# Minibinder variants against ApaG

Target, the bacterial Co2+/Mg2+ efflux protein ApaG: METGHSDTVTDGIRVRVAAQYLADQSDPDRNEYQYVYRVILTNEGTRPAKLLSRHWVIRDAHNETREVRGPGVVGEQPELVPGASFEYMSRCPLRTEWGTMEGSYRFVRPDGTFFDASIGRFFLARTAAPLSALAPS

Starting design, a 65-residue minibinder: MTDEELKKLAREIRAVYRPLYRSAKRVERLAARGPDSPETRRAIRTLEKLISIFEKLLAKMPPPY

The binder's two helices lay against the target's strands around Val36 and Met89, reaching a loop at Val74 and a helical stretch at Leu131. Its C-terminal tail ran past target Ser90, Arg91 and Pro93. All structures and binding outcomes here were computed rather than measured. Each variant was built on, and compared with, the best sequence so far, called the working design.

## 1. Y17V

Per the model, Y17V probably impaired recognition of the target severely. Binder Tyr17 had rested against target Arg38, Met89 and Leu131 and hydrogen-bonded to the Ser132 backbone. Valine, presumably too short to span these residues, gave no reliable binding pose.

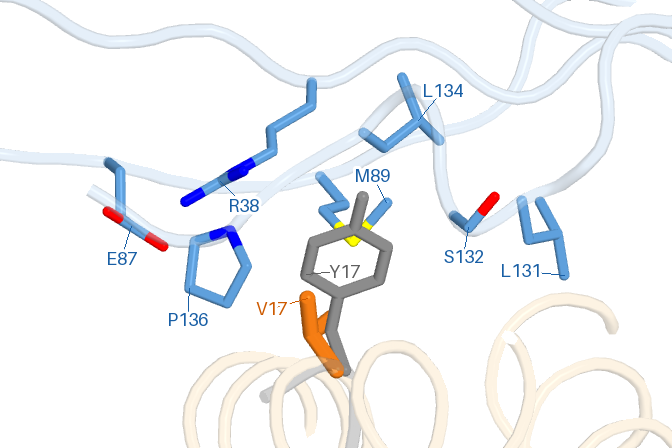
Y17V near target Arg38, Met89 and Leu131, with the old side chain gray, the new one orange and target residues blue. Each close-up shows one of several predicted models, with close polar atoms joined by dashes; the discussion ignores those that don't recur across predictions.

## 2. Y17G

Y17G greatly weakened the predicted interaction. Glycine removed the side chain that had reached target Met89 and Leu131, and the binder could not be placed with confidence.

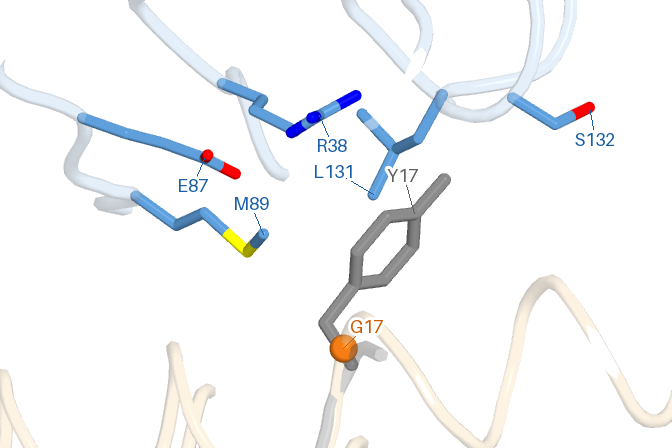
Y17G laid onto the earlier pose, beside target Arg38, Met89 and Leu131.

## 3. P63D

P63D, when placed in the working design, left predicted binding about where it was. Binder Pro63 had lain against target Arg91 and Pro93, whereas aspartate only grazed Arg91, suggesting that this packing mattered little. Proline stayed.

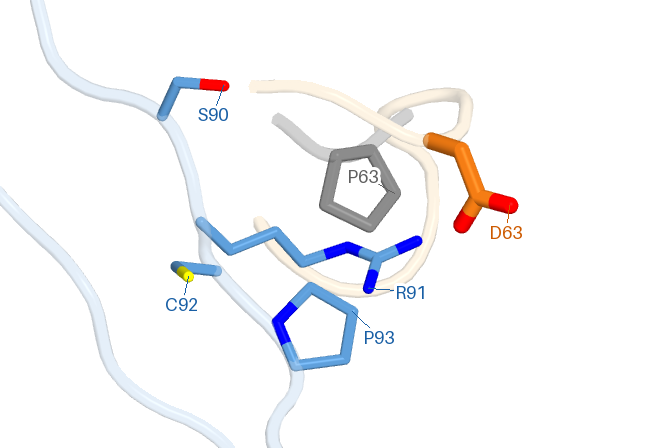
P63D beside target Arg91 and Pro93.

## 4. Y65F

In the model, Y65F probably left recognition intact. Binder Tyr65 had touched target Val74 and made backbone hydrogen bonds to Tyr37 and Ser90. Phenylalanine instead settled against target Ile58, Arg66, Val68 and Pro93, apparently an even trade, and was not kept.

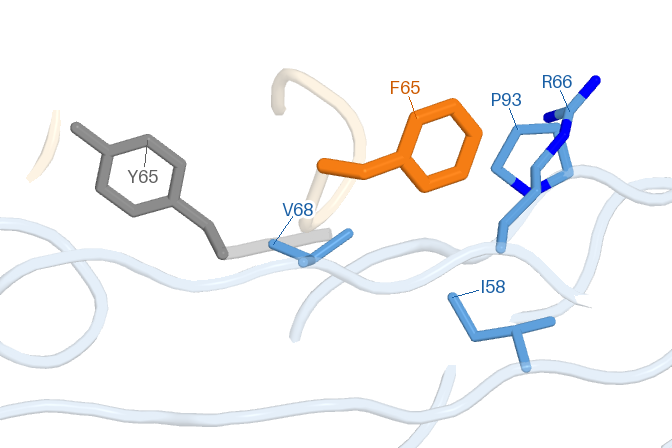
Y65F near target Ile58, Arg66 and Val68, with the old binder laid onto the new pose.

## 5. A59Q and M61Y

Together, A59Q and M61Y sharply weakened the modelled interaction. Both original residues had made backbone hydrogen bonds to target Arg91, and binder Met61 had fitted against target Val74 and Ser90. No trustworthy pose emerged. The larger side chains may have crowded the site, but neither was tested alone.

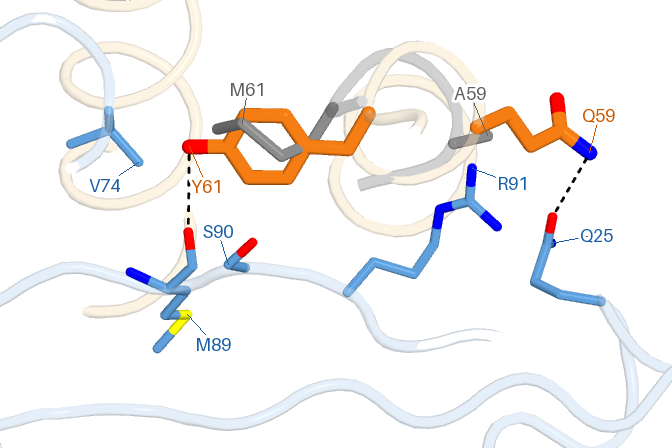
A59Q and M61Y near target Val74, Ser90 and Arg91.

## 6. L6T and L58D

L6T with L58D shifted predicted binding very unfavorably. Binder Leu6 had covered target Val74 and Gly75, while binder Leu58 had covered target Leu22 and Val36. Putting polar groups on both nonpolar patches could explain why no dependable pose was found.

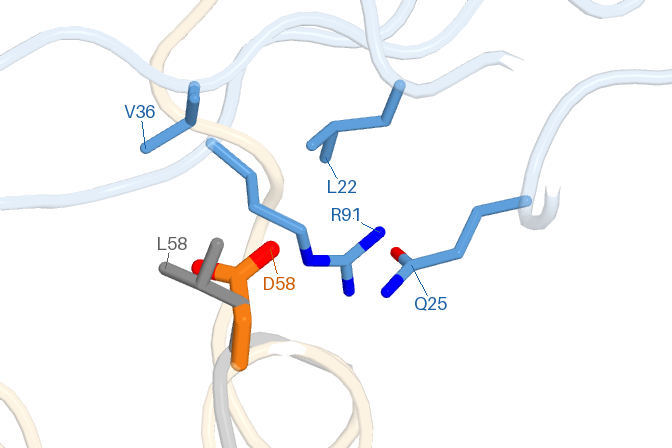
L58D laid onto the earlier pose, beside target Leu22, Val36 and Arg91.

## 7. P64F

Per the model, P64F probably enhanced recognition of the target. Binder Pro64 had touched only target Val68. Phenylalanine also reached target Ile58, Arg66, Cys92, Pro93 and Met101, and its backbone hydrogen-bonded to Arg54 and Arg91. The ring likely filled a largely nonpolar pocket, and replacing proline also freed a backbone NH. P64F entered the working design.

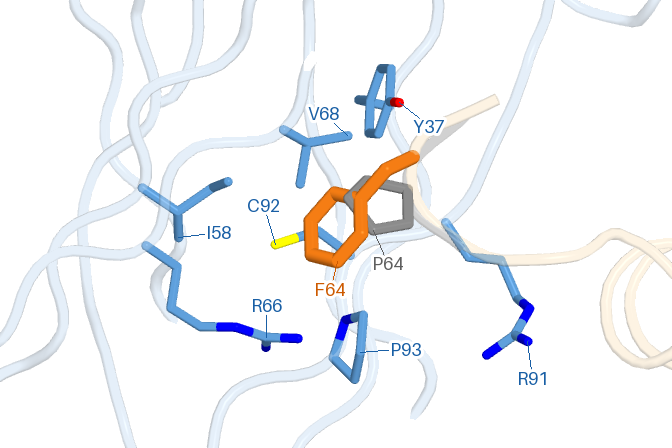
P64F among target Ile58, Arg66, Val68 and Pro93.

## 8. Y17L and P63D

The pair Y17L and P63D greatly weakened the computed interaction. Binder Leu17 kept target Met89 but lost Arg38, Leu131 and Ser132, while binder Asp63 gained a salt bridge to target Arg91. Since P63D alone had been neutral earlier, losing the tyrosine was the likelier cause.

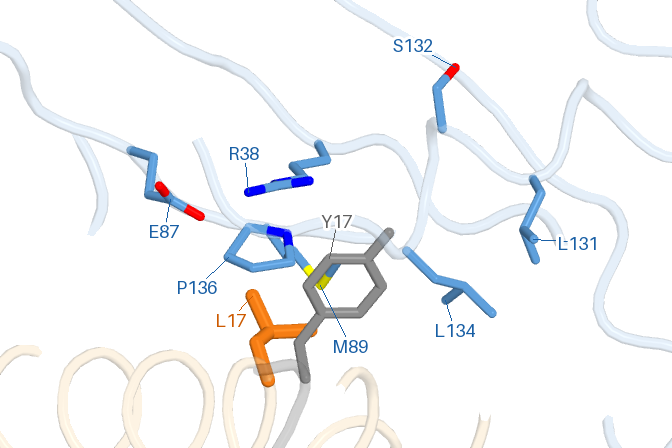
Y17L beside target Arg38, Met89, Leu131 and Ser132.

## 9. L58D and P63M

L58D and P63M, placed in the working design, shifted predicted binding far downward. No pose was reliable enough to interpret. As in variant 6, a charge facing target Leu22 and Val36 was a plausible cause, though replacing binder Pro63 may have contributed.

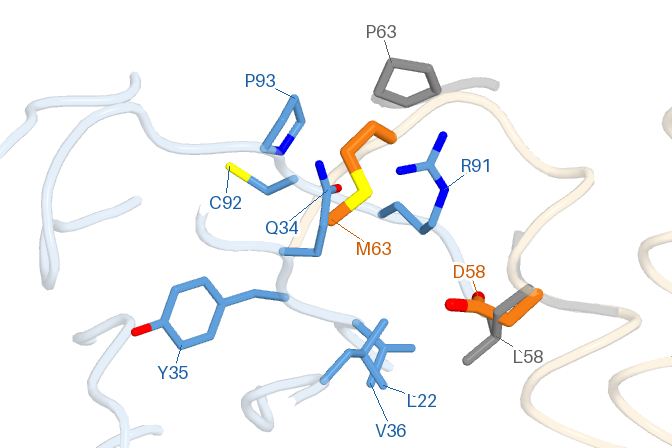
L58D and P63M laid onto the earlier pose, near target Leu22, Val36 and Pro93.

## 10. R14N

According to the model, R14N probably improved recognition. Binder Asn14 kept arginine's hydrogen bond to the target Glu87 backbone but no longer packed against that residue. Elsewhere, binder Tyr17 reached target Pro136, and binder Phe64 added a backbone hydrogen bond to target Ser90. The local contacts did not explain the gain, which may have been indirect. R14N was carried forward.

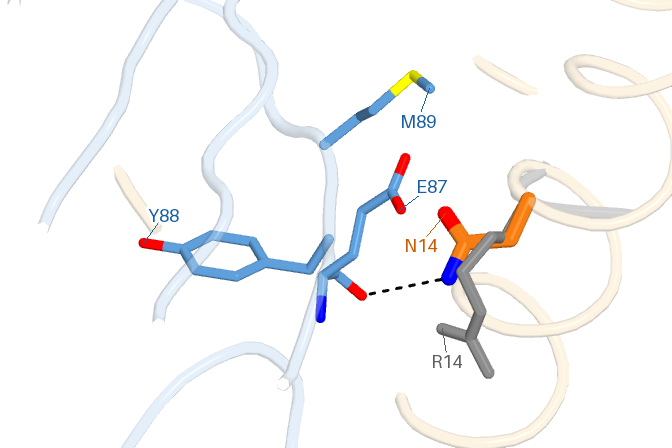
R14N beside target Glu87, Tyr88 and Met89.

## 11. K7H and L58T

K7H with L58T severely weakened the predicted interaction. Binder His7 lost a backbone hydrogen bond with target Val74. Binder Thr58 still touched target Val36 but no longer Leu22 or Arg91, probably because it was shorter. Either mutation could have been responsible.

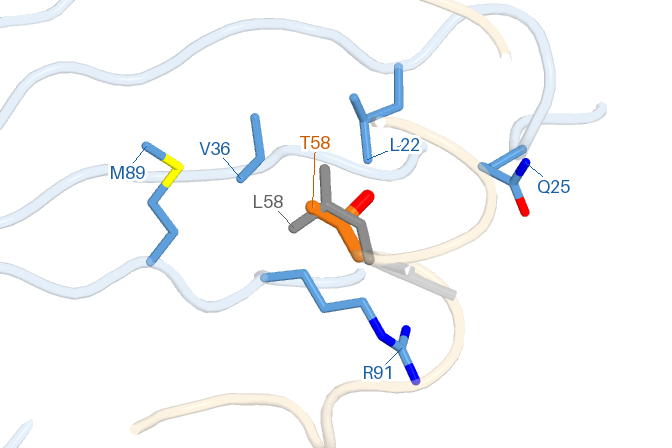
L58T beside target Leu22, Val36 and Arg91.

## 12. F64D

F64D shifted modelled binding unfavorably. Aspartate kept the backbone hydrogen bonds and formed a salt bridge with target Arg66, but gave up Ile58, Cys92 and Pro93. The charge pair apparently could not replace the ring's packing.

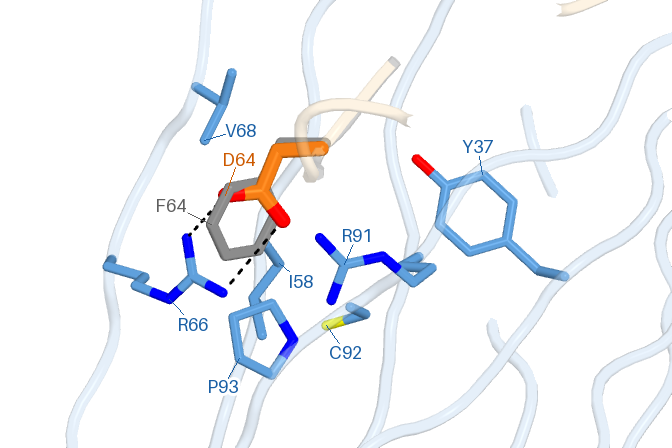
F64D among target Ile58, Arg66, Val68 and Pro93.

## 13. I13L

Per the model, I13L probably left recognition unchanged. Leucine only brushed target Met89, where isoleucine had packed, while binder Arg11 and Arg18 formed salt bridges with target Glu76 and Glu87, respectively. These effects may have cancelled, and the working design stayed as it was.

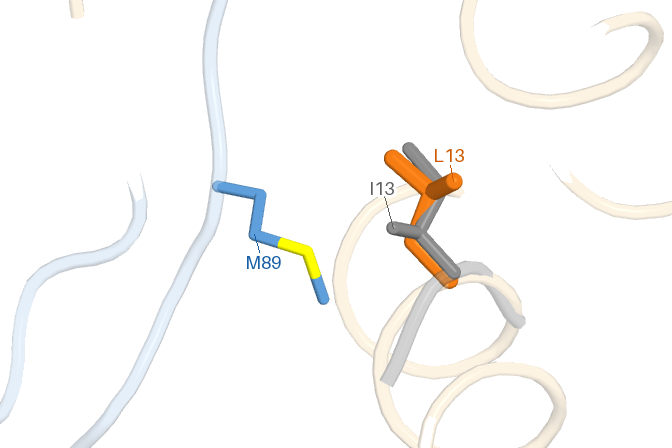
I13L beside target Met89.

## 14. D3E and N14E

Combining D3E and N14E weakened the computed interaction. Binder Glu3 still touched target Gly75. Binder Glu14 paired with target Arg38 but sat near the like charge of Glu87, and binder Lys7 and Tyr17 lost hydrogen bonds to target Val74 and Ser132, respectively. Repulsion may have played a part, but the mutations were not separated.

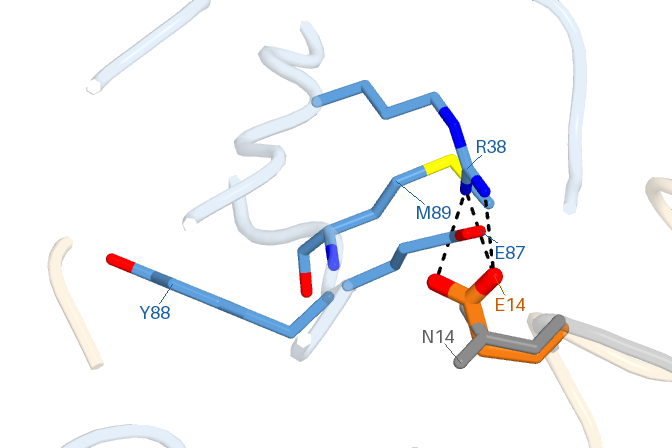
N14E beside target Arg38, Glu87 and Met89.

## 15. L6R

L6R, when placed in the working design, shifted predicted binding very unfavorably. Arginine still touched target Val74 but lost Gly75, and the binder's tail lost packing against target Ser90 and Arg54. A long, charged side chain probably suited this small nonpolar patch poorly.

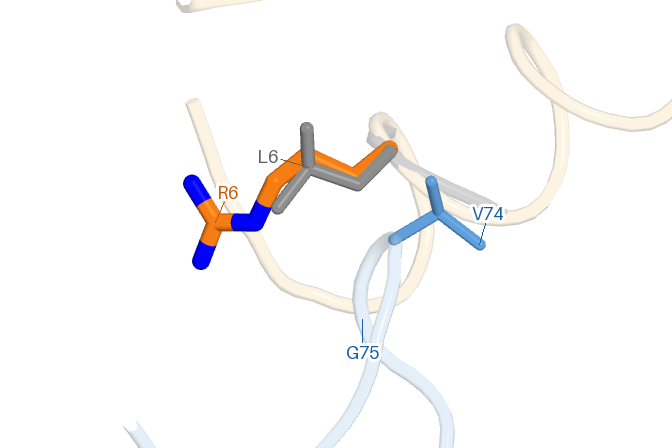
L6R beside target Val74 and Gly75.

## 16. I13L and Y65Q

In the model, I13L with Y65Q probably enhanced recognition. Binder Gln65 kept its backbone hydrogen bonds to target Tyr37, Trp56, Tyr88 and Ser90. It traded packing against target Arg54 and Val73 for contact with Ser90 and a hydrogen bond to the Val74 backbone. Because I13L alone had been neutral, the glutamine likely supplied the gain. Both mutations were kept.

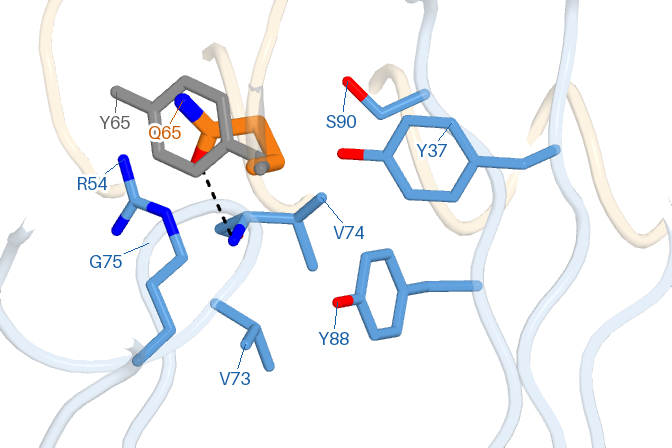
Y65Q among target Tyr37, Val74, Tyr88 and Ser90.

## 17. L6Y and L58Q

L6Y with L58Q greatly weakened the predicted interaction. The binder's placement became uncertain, leaving no new contacts to inspect. Extra bulk near target Val74, a polar amide against Leu22 and Val36, or both may have been responsible.

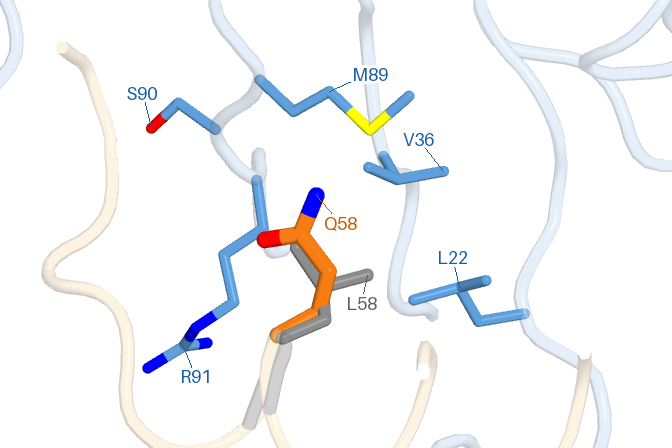
L58Q beside target Leu22, Val36 and Arg91.

## The resulting design

Variant 16, carrying I13L, R14N, P64F and Y65Q, was the best overall. It ranked far above the start in predicted binding, with a confidently modelled interface.

Final sequence: MTDEELKKLARELNAVYRPLYRSAKRVERLAARGPDSPETRRAIRTLEKLISIFEKLLAKMPPFQ

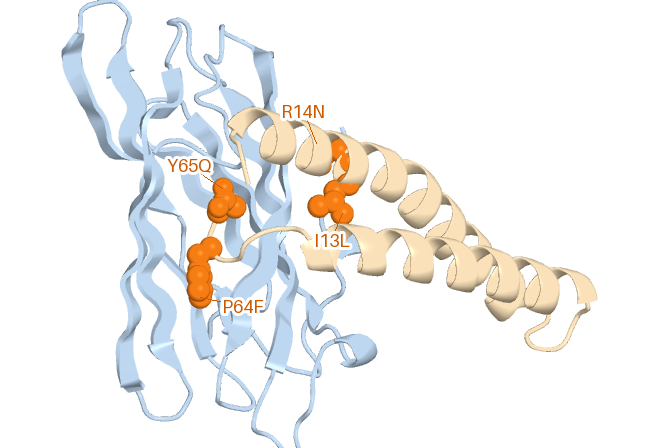
The whole final complex, with the target pale blue, the binder pale orange and side chains that differ from the start as orange spheres.

## What ApaG wants from a binder

On the binder's helices, the predictions favored tyrosine at position 17, with a ring to span target Arg38, Met89 and Leu131 and a hydroxyl to bond to nearby backbone. They also favored leucine at 6, against target Val74 and Gly75, and at 58, against Leu22 and Val36, although position 58 was only changed alongside other mutations. At 14, near target Glu87, small, neutral asparagine did best.

In the tail, they favored phenylalanine at 64 for the pocket around target Ile58, Val68 and Pro93, and glutamine at 65 to bond to the Val74 backbone. Binder positions 13 and 63 tolerated the single mutations tried.

The predictions argued against smaller side chains at 17, against charge at 6 or 64 and, less directly, against polar residues at 58, an acid at 14 or added bulk at 59 and 61 together. New salt bridges did not appear to make up for lost aromatic packing.